Shaping a nanobody against an Aha1-like domain

Target, an Activator of Hsp90 ATPase homologue 1/2-like C-terminal domain-containing protein: MSLTLELDYQYATSVEKLWSALTDSSKLAKWVANIHTGQGMENDFKPVVGHRFQFRTQPTEYWDGIIKGEVLIVEEPHRLSYTWESGEKHAVTWTLHDLGNGKVNLHLEQTGISNPQALAGAKYGWSKWCEGLEKLLA

Starting nanobody: QVQLVETGGGLVQPGGSLKLSCAASGSGISDYVFGWYRQAPGKQRELVATMVIDERIDSEDSVKGRFTISRDNAKNTVYLQMNSLKPEDTAVYYCNAWPIFADTTQYWGQGTQVTVSS

Modelled complex:
């Protein structure tokens, strides 16, 4: 059985600034961070369909500290999708909706999750990162 | 690498309370998402509570606020406080641990029986 995580966040920003924060490797490193240390993850992300990327952080006893993926969809500035694998392979899709009045809704969809605890872990992880994203955009 | 042992089950009257413990050994518990599951005879195993790191995620949605998950990292132990127990809560209760940001490897305890009957 495959589970889907869906989250929505609203940011006081432009769609262009939010897109840049989702796709520029140096900006990604400011909010996609090691949850335990807060240190940004080194990465080589590029918003190019077929590009393979990695996010790297300190290994733990049971995880090599690597999240890897391949870019699937780039529809600038509204839709970005890629695979997302730190063990189990998932698909992540971001959708940006300009709400007007200087606000943008960011919709996250993550599919391929195998059980409720993995869903809970993913929800926690993205929630912490999206708090950091808000600070970057402010 | 993590071994889980549940304790605290037993026979209890309707309306009573029990506190289940899940002792972890082998590795520290701070990097896992913990879940309590239950399985009644002839039914599928169902999740009743989840906790990630120090944050309780689903305690209010499961069993209508009667069950509370908590942890003590110094003792490597996760708990399930069960209040206002009903006969329908009768089941074997399992602790489960899933590493955060890891592969599909997960760990199950062997379970502890909870029986709610008059």
């Amino acid at each position: 059985m495959s589970l889907t995580l869906e989250l929505d966040y609203q940011y006081a920003t432009s769609v262009e600034k939010l897109w840049s924060a989702l796709t520029d490797s140096s900006k990604l490193a400011k909010w996609v961070a090691n949850i335990h240390t807060g240190q940004g993850m080194e990465n080589d992300f590029k918003p190019v369909v077929g590009h393979r990327f990695q996010f790297r952080t300190q290994p733990t006893e049971y995880w090599d500290g690597i999240i890897k993926g391949e870019v699937l969809i780039v529809e600038e500035p509204h839709r970005l999708s890629y695979t997302w694998e730190s063990g189990e392979k998932h698909a992540v899709t971001w959708t940006l909706h300009d709400l007007g009045n200087g606000k943008v809704n960011l919709h996250l969809e993550q599919t391929g999750i195998s059980n409720p605890q993995a869903l809970a872990g993913a929800k926690y992880g993205w929630s912490k990162w999206c708090e950091g994203l808000e600070k970057l955009l402010a | 690498q993590v071994q889980l042992v549940e304790t605290g089950g037993g026979l209890v009257q309707p309306g009573g309370s029990l506190k289940l413990s899940c002792a972890a050994s082998g590795s520290g518990i701070s990097d896992y998402v913990f879940g309590w599951y239950r399985q009644a005879p002839g039914k599928q195993r169902e999740l009743v509570a989840t906790m990630v790191i120090d944050e309780r995620i689903d305690s209010e949605d499961s069993v209508k606020g009667r069950f509370t998950i908590s942890r003590d990292n110094a003792k490597n132990t996760v708990y399930l406080q069960m209040n206002s127990l009903k006969p329908e809560d009768t089941a074997v209760y399992y602790c489960n641990a899933w590493p955060i940001f890891a592969d599909t490897t997960q760990y199950w305890g062997q379970g502890t029986q909870v029986t709610v009957s008059s």

The target site combines a helical face, including Pro116, Gln117, Ala118, Ala120, Gly121, Tyr124, Lys128 and Trp129, with loops around Ile35, Tyr62, Trp63 and Glu88. The nanobody meets it with three binding loops, CDR1 to CDR3, and part of its framework. Numbering is sequential along each chain, rather than by an antibody scheme. All structures and binding changes here are computed predictions, not laboratory observations. Each mutant alters the nanobody and is built on, and compared with, the best design so far.

1. Problem: Thr104 in CDR3 only grazes target Glu88. What comes of changing threonine 104 to lysine? Solution: The mutant ranks about the same and is not kept. Lysine merely brushes target Gly87 and forms no salt bridge with Glu88, so its charge appears to go unused.

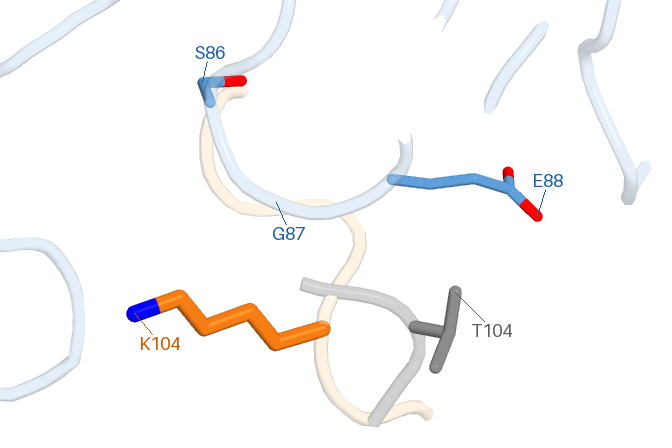
Threonine 104 to lysine near target Ser86, Gly87 and Glu88, with the old side chain gray, the new one orange and target residues blue. Throughout, dashed lines are the polar contacts of just the one model drawn; a bond that most other predictions lack is treated as absent in the text.

2. Problem: Asp103 in CDR3 lightly touches target Gly87 and Glu88. How does aspartate 103 to asparagine fare? Solution: Predicted binding is essentially unchanged, and aspartate stays. Asparagine removes a negative charge near target Glu88, but its contacts, now extending to Ser86, His90 and Ala118, are all faint.

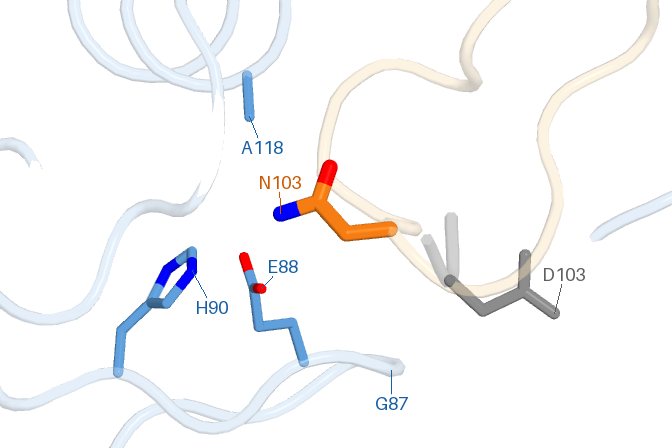
Aspartate 103 to asparagine beside target Gly87, Glu88, His90 and Ala118.

3. Problem: Val52 in CDR2 rests against target Tyr124. What does valine 52 to phenylalanine do? Solution: It is expected to hurt and is dropped. The mutant cannot be placed reliably on the target, so its contacts are unknown. The ring may be too bulky this close to the helix.

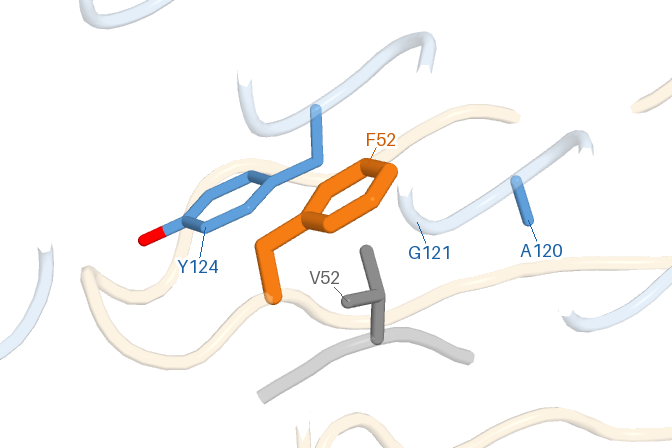
Valine 52 to phenylalanine with target Ala120, Gly121 and Tyr124.

4. Problem: Phe34 in CDR1 hardly reaches target Gln117, and Ile100 in CDR3 has no lasting target contact. What follows from phenylalanine 34 to methionine with isoleucine 100 to phenylalanine? Solution: The pair is expected to enhance affinity, and both are carried forward. Met34 remains peripheral, while Phe100 lies against target Ile35, Gly121 and Tyr124. Nanobody Asp54 also gains a hydrogen bond to target Tyr124, and nanobody Phe101 reaches target Ile67. The ring plausibly fills a hydrophobic gap, though neither mutation is tested alone.

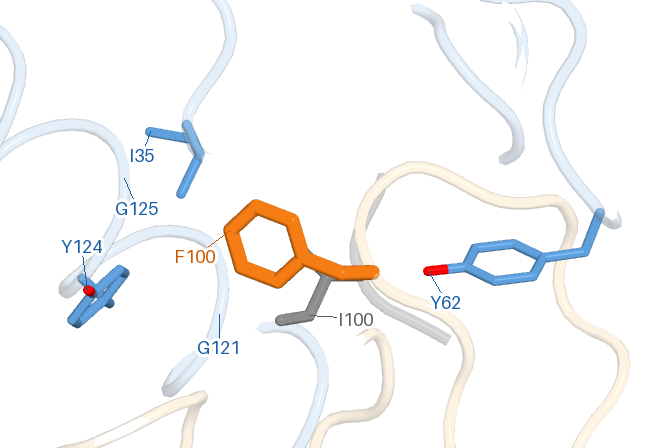
Isoleucine 100 to phenylalanine among target Ile35, Tyr62, Gly121 and Tyr124.

5. Problem: Trp98 in CDR3 presses on target Asn115, Gln117 and Ala118. What is the effect of tryptophan 98 to leucine? Solution: The mutant is predicted to bind far more tightly and becomes the best design so far. Leucine still covers target Gln117 and Ala118. Further along CDR3, Ala102 forms a backbone hydrogen bond with target Ser86, Thr104 meets target Gly87, and Gln106 hydrogen-bonds to target Gln117. A smaller hydrophobic side chain probably lets the loop settle closer.

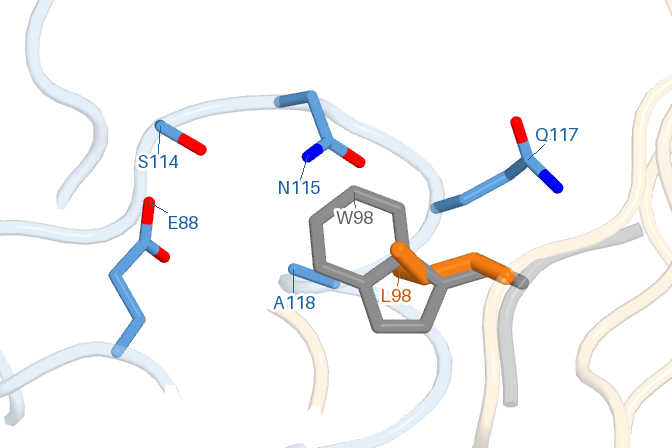
Tryptophan 98 to leucine near target Asn115, Gln117 and Ala118.

6. Problem: Val33 in CDR1 touches target Gln117 and hydrogen-bonds to it through the backbone. Glu55 in CDR2 now contacts target Tyr124 and forms a salt bridge with Lys128. How do valine 33 to glutamate and glutamate 55 to isoleucine fare together? Solution: They rank far worse and are discarded. Glu33 keeps its hold on target Gln117 and Ile55 still meets Tyr124, but the salt bridge is gone, and nanobody Val52 loses target Ala120 and Gly121. Partly burying a charge at 33, removing one at 55, or both could be responsible.

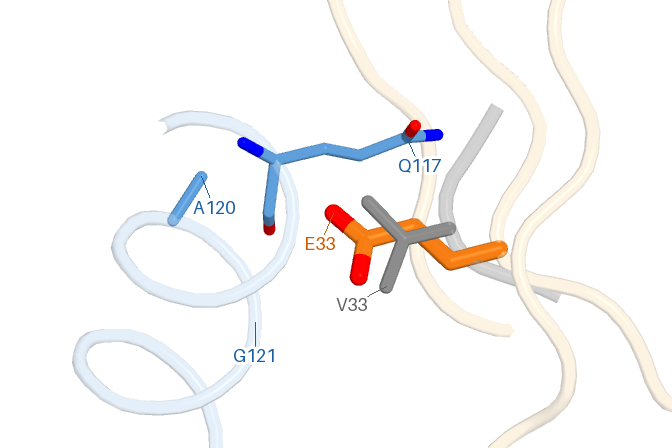
Valine 33 to glutamate beside target Gln117, Ala120 and Gly121.

7. Problem: Val52 now nestles against target Ala120, Gly121 and Tyr124, while Glu55 touches Tyr124 and pairs with Lys128. What about valine 52 to asparagine with glutamate 55 to aspartate? Solution: A large drop in affinity is expected, and neither is kept. No trustworthy bound arrangement emerges. Asparagine may be too polar for this patch and aspartate too short for its partners, but these remain guesses.

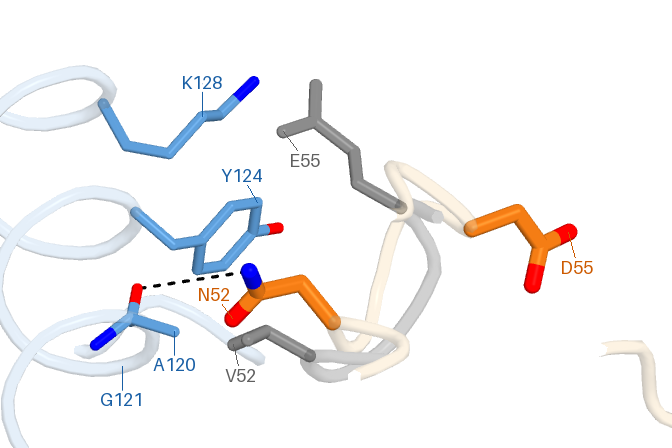
Valine 52 to asparagine and glutamate 55 to aspartate with target Ala120, Gly121, Tyr124 and Lys128.

8. Problem: Leu98 covers target Gln117 and Ala118. Asp103 now hydrogen-bonds to the backbone of target Glu88, close to that residue's like charge. What results from leucine 98 to glycine with aspartate 103 to tryptophan? Solution: The ranking hardly moves, so the pair is left behind. Gly98 only skims target Gln117, whereas Trp103 spreads over target Trp84, Glu85, Ser86, Glu88, His90 and Ala118 and makes a backbone hydrogen bond with Asn115. A gain at one position may offset a loss at the other.

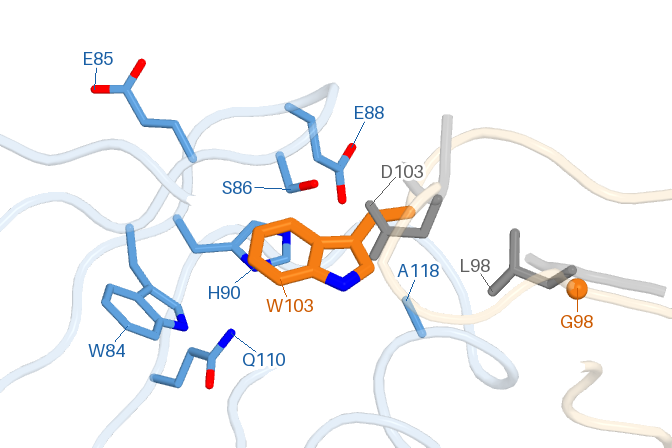
Aspartate 103 to tryptophan and leucine 98 to glycine near target Trp84, Glu88, His90 and Ala118.

9. Problem: Tyr32 in CDR1 leans on target Tyr62. How does tyrosine 32 to phenylalanine compare? Solution: It is expected to help and is adopted. The ring contact survives, nanobody Val2 gains a backbone hydrogen bond to target Tyr62, and nanobody Phe101 gains backbone bonds to target Ser86 and Gly87, although Ala102 loses its own to Ser86. The hydroxyl may have been costly to bury without a partner.

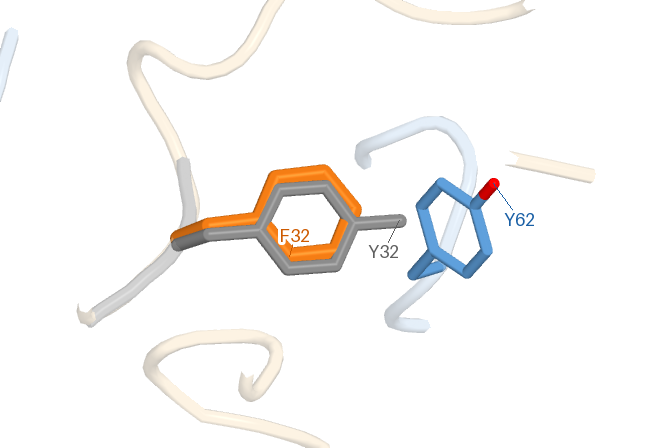
Tyrosine 32 to phenylalanine next to target Tyr62.

10. Problem: Phe101 in CDR3 sits among target Ile35, Trp63, Ile67, Ser86 and Trp129, with backbone bonds to Ser86 and Gly87. What does phenylalanine 101 to tyrosine change? Solution: Predicted affinity stays level, and phenylalanine remains. Tyrosine hydrogen-bonds to the backbone of target Ile35 and reaches Met41, but gives up Ile67, Trp129 and the Gly87 bond. The exchange seems roughly even.

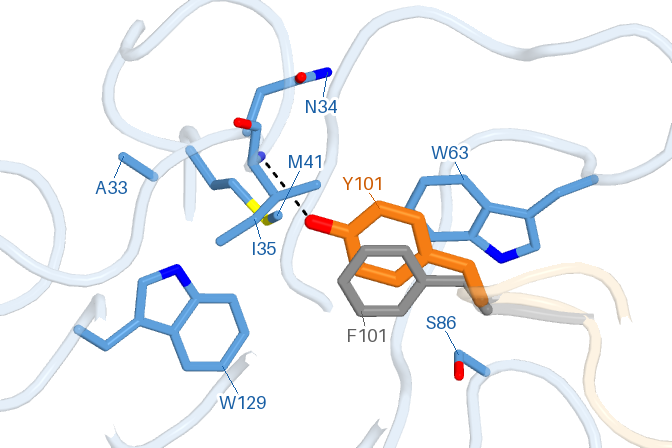
Phenylalanine 101 to tyrosine among target Ile35, Met41, Trp63, Ser86 and Trp129.

11. Problem: With Phe101 in that same pocket, how does phenylalanine 101 to histidine fare? Solution: This mutant also ranks about the same and is not adopted. Histidine packs only against target Trp63 but preserves both backbone bonds. A ring against Trp63 and the bond to Ser86, shared by all three variants, may be what matters most.

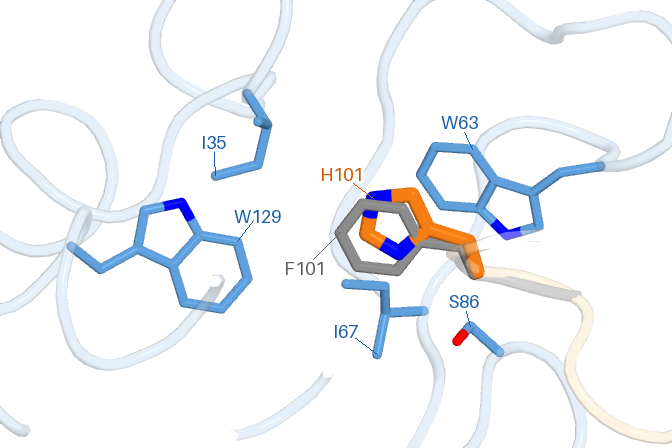
Phenylalanine 101 to histidine among target Ile35, Trp63, Ile67, Ser86 and Trp129.

12. Problem: Ile53 in CDR2 spans target His36 and Tyr124. What follows from isoleucine 53 to threonine? Solution: The mutant is predicted to bind more weakly, so isoleucine stays. Threonine reaches only target Tyr124. Nanobody Asp31 also lets go of target His36, and nanobody Asp54 loses its hydrogen bond to target Tyr124. The larger hydrophobic side chain likely steadies this edge of the interface.

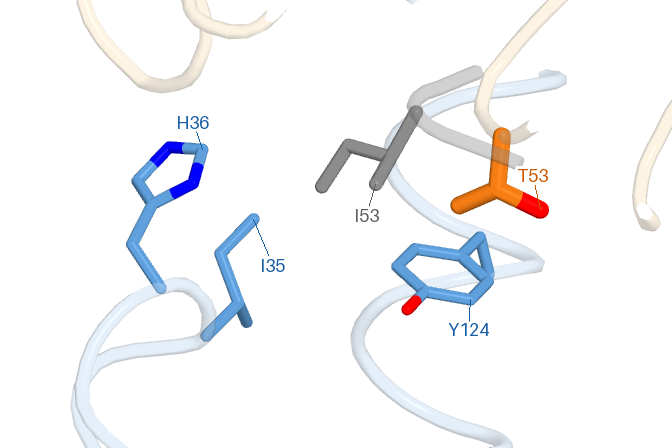
Isoleucine 53 to threonine near target Ile35, His36 and Tyr124.

13. Problem: Val52 contacts target Ala120, Gly121 and Tyr124, and Glu55 lies along Tyr124. What comes of valine 52 to threonine with glutamate 55 to tyrosine? Solution: The pair is expected to reduce affinity sharply and is set aside. Thr52 retains only target Ala120, and Tyr55 finds no stable partner. Threonine has nearly valine's shape, so polarity may be the trouble, but the mutation at 55 could equally be responsible.

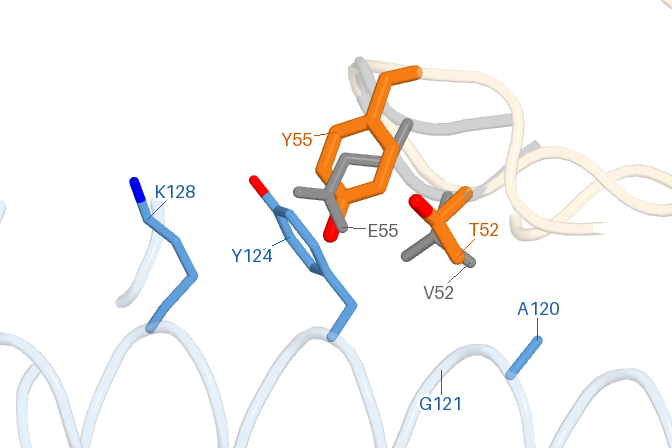
Valine 52 to threonine and glutamate 55 to tyrosine with target Ala120, Gly121, Tyr124 and Lys128.

14. Problem: In CDR3, Asn96 touches and hydrogen-bonds to target Gln117, and Ala102 rests on target Trp63. How do asparagine 96 to serine and alanine 102 to asparagine fare? Solution: Together they rank better, and both are kept. Ser96 bonds to target Gln117 through side-chain and backbone contacts. Asn102 stays on target Trp63 and adds a hydrogen bond to the backbone of Tyr62, while nanobody Gln106 gains one to target Asn115. These bonds may outweigh those lost by nanobody Asp31 and Asp54, though the credit cannot be divided between the mutations.

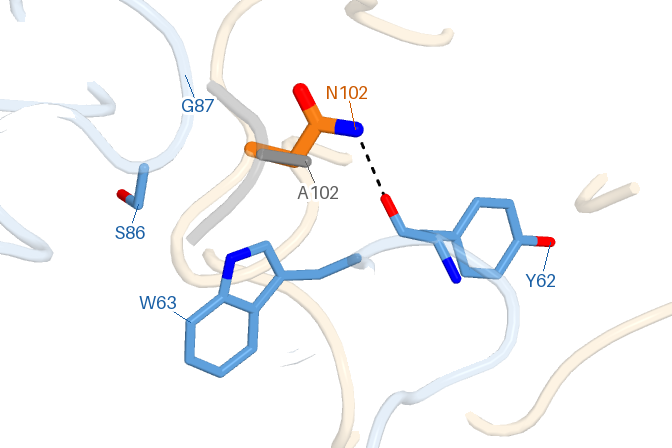
Alanine 102 to asparagine beside target Tyr62, Trp63, Ser86 and Gly87.

15. Problem: Asp31 in CDR1 now scarcely touches target His36, and Leu98 covers target Gln117 and Ala118. What do aspartate 31 to glycine and leucine 98 to asparagine do? Solution: They are expected to hurt and are not retained. Gly31 remains marginal. Asn98 hydrogen-bonds to target Asn115 and keeps Gln117 but leaves Ala118, while nanobody Gln106 loses its bond to target Asn115. Hydrophobic cover may be lost for no net gain in bonding, though glycine could also loosen CDR1.

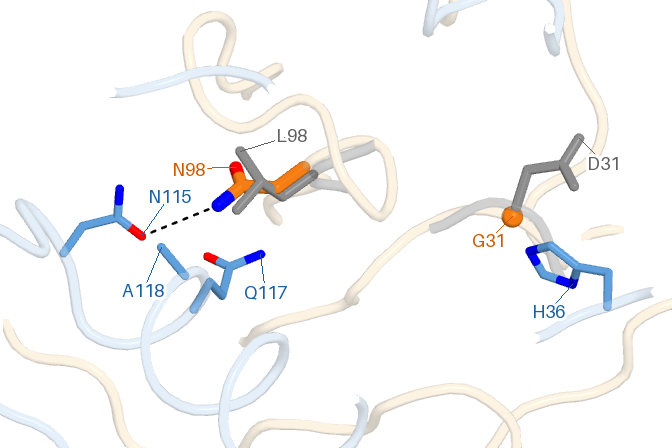
Leucine 98 to asparagine and aspartate 31 to glycine with target His36, Asn115, Gln117 and Ala118.

The best design overall is mutant 14, which carries Phe32, Met34, Ser96, Leu98, Phe100 and Asn102. It ranks far better than the start, and its interface is modelled with confidence.

Final nanobody: QVQLVETGGGLVQPGGSLKLSCAASGSGISDFVMGWYRQAPGKQRELVATMVIDERIDSEDSVKGRFTISRDNAKNTVYLQMNSLKPEDTAVYYCSALPFFNDTTQYWGQGTQVTVSS

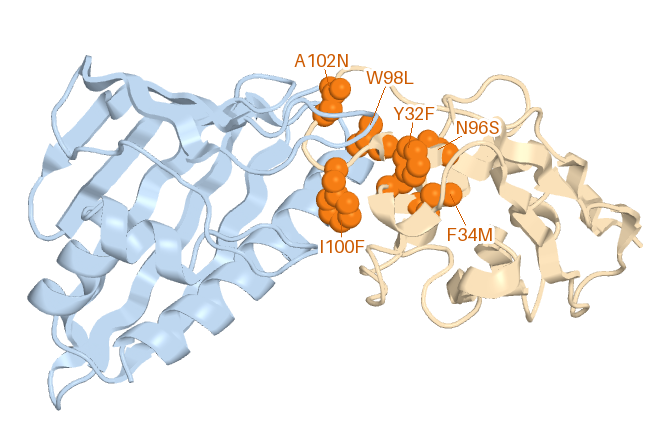
The whole final complex, with the target pale blue, the nanobody pale orange and side chains that differ from the start as orange spheres.

What does this target want from a binder? The predictions favor compact hydrophobic side chains against its helical face: nanobody Leu98 over target Gln117 and Ala118, and nanobody Val52 and Ile53 against target Tyr124. Target Gln117 is a hydrogen-bonding hub, served by nanobody Val33's backbone, Tyr37, Ser96 and Gln106.

At the target's loops, they favor rings: nanobody Phe32 on target Tyr62, and phenylalanine, tyrosine or histidine at 101 on target Trp63, with a backbone bond to Ser86. Nanobody Phe100 on target Ile35 and Asn102 at the backbone of target Tyr62 also appear suitable, though each arrives with another mutation.

The predictions argue against bulky rings at 52 and 98 and threonine at 53, and show no benefit from asparagine at 103 or lysine at 104. Polar residues at 52 and 98, glutamate at 33 and replacements for Glu55 also look unfavorable, but that evidence comes only from paired mutations.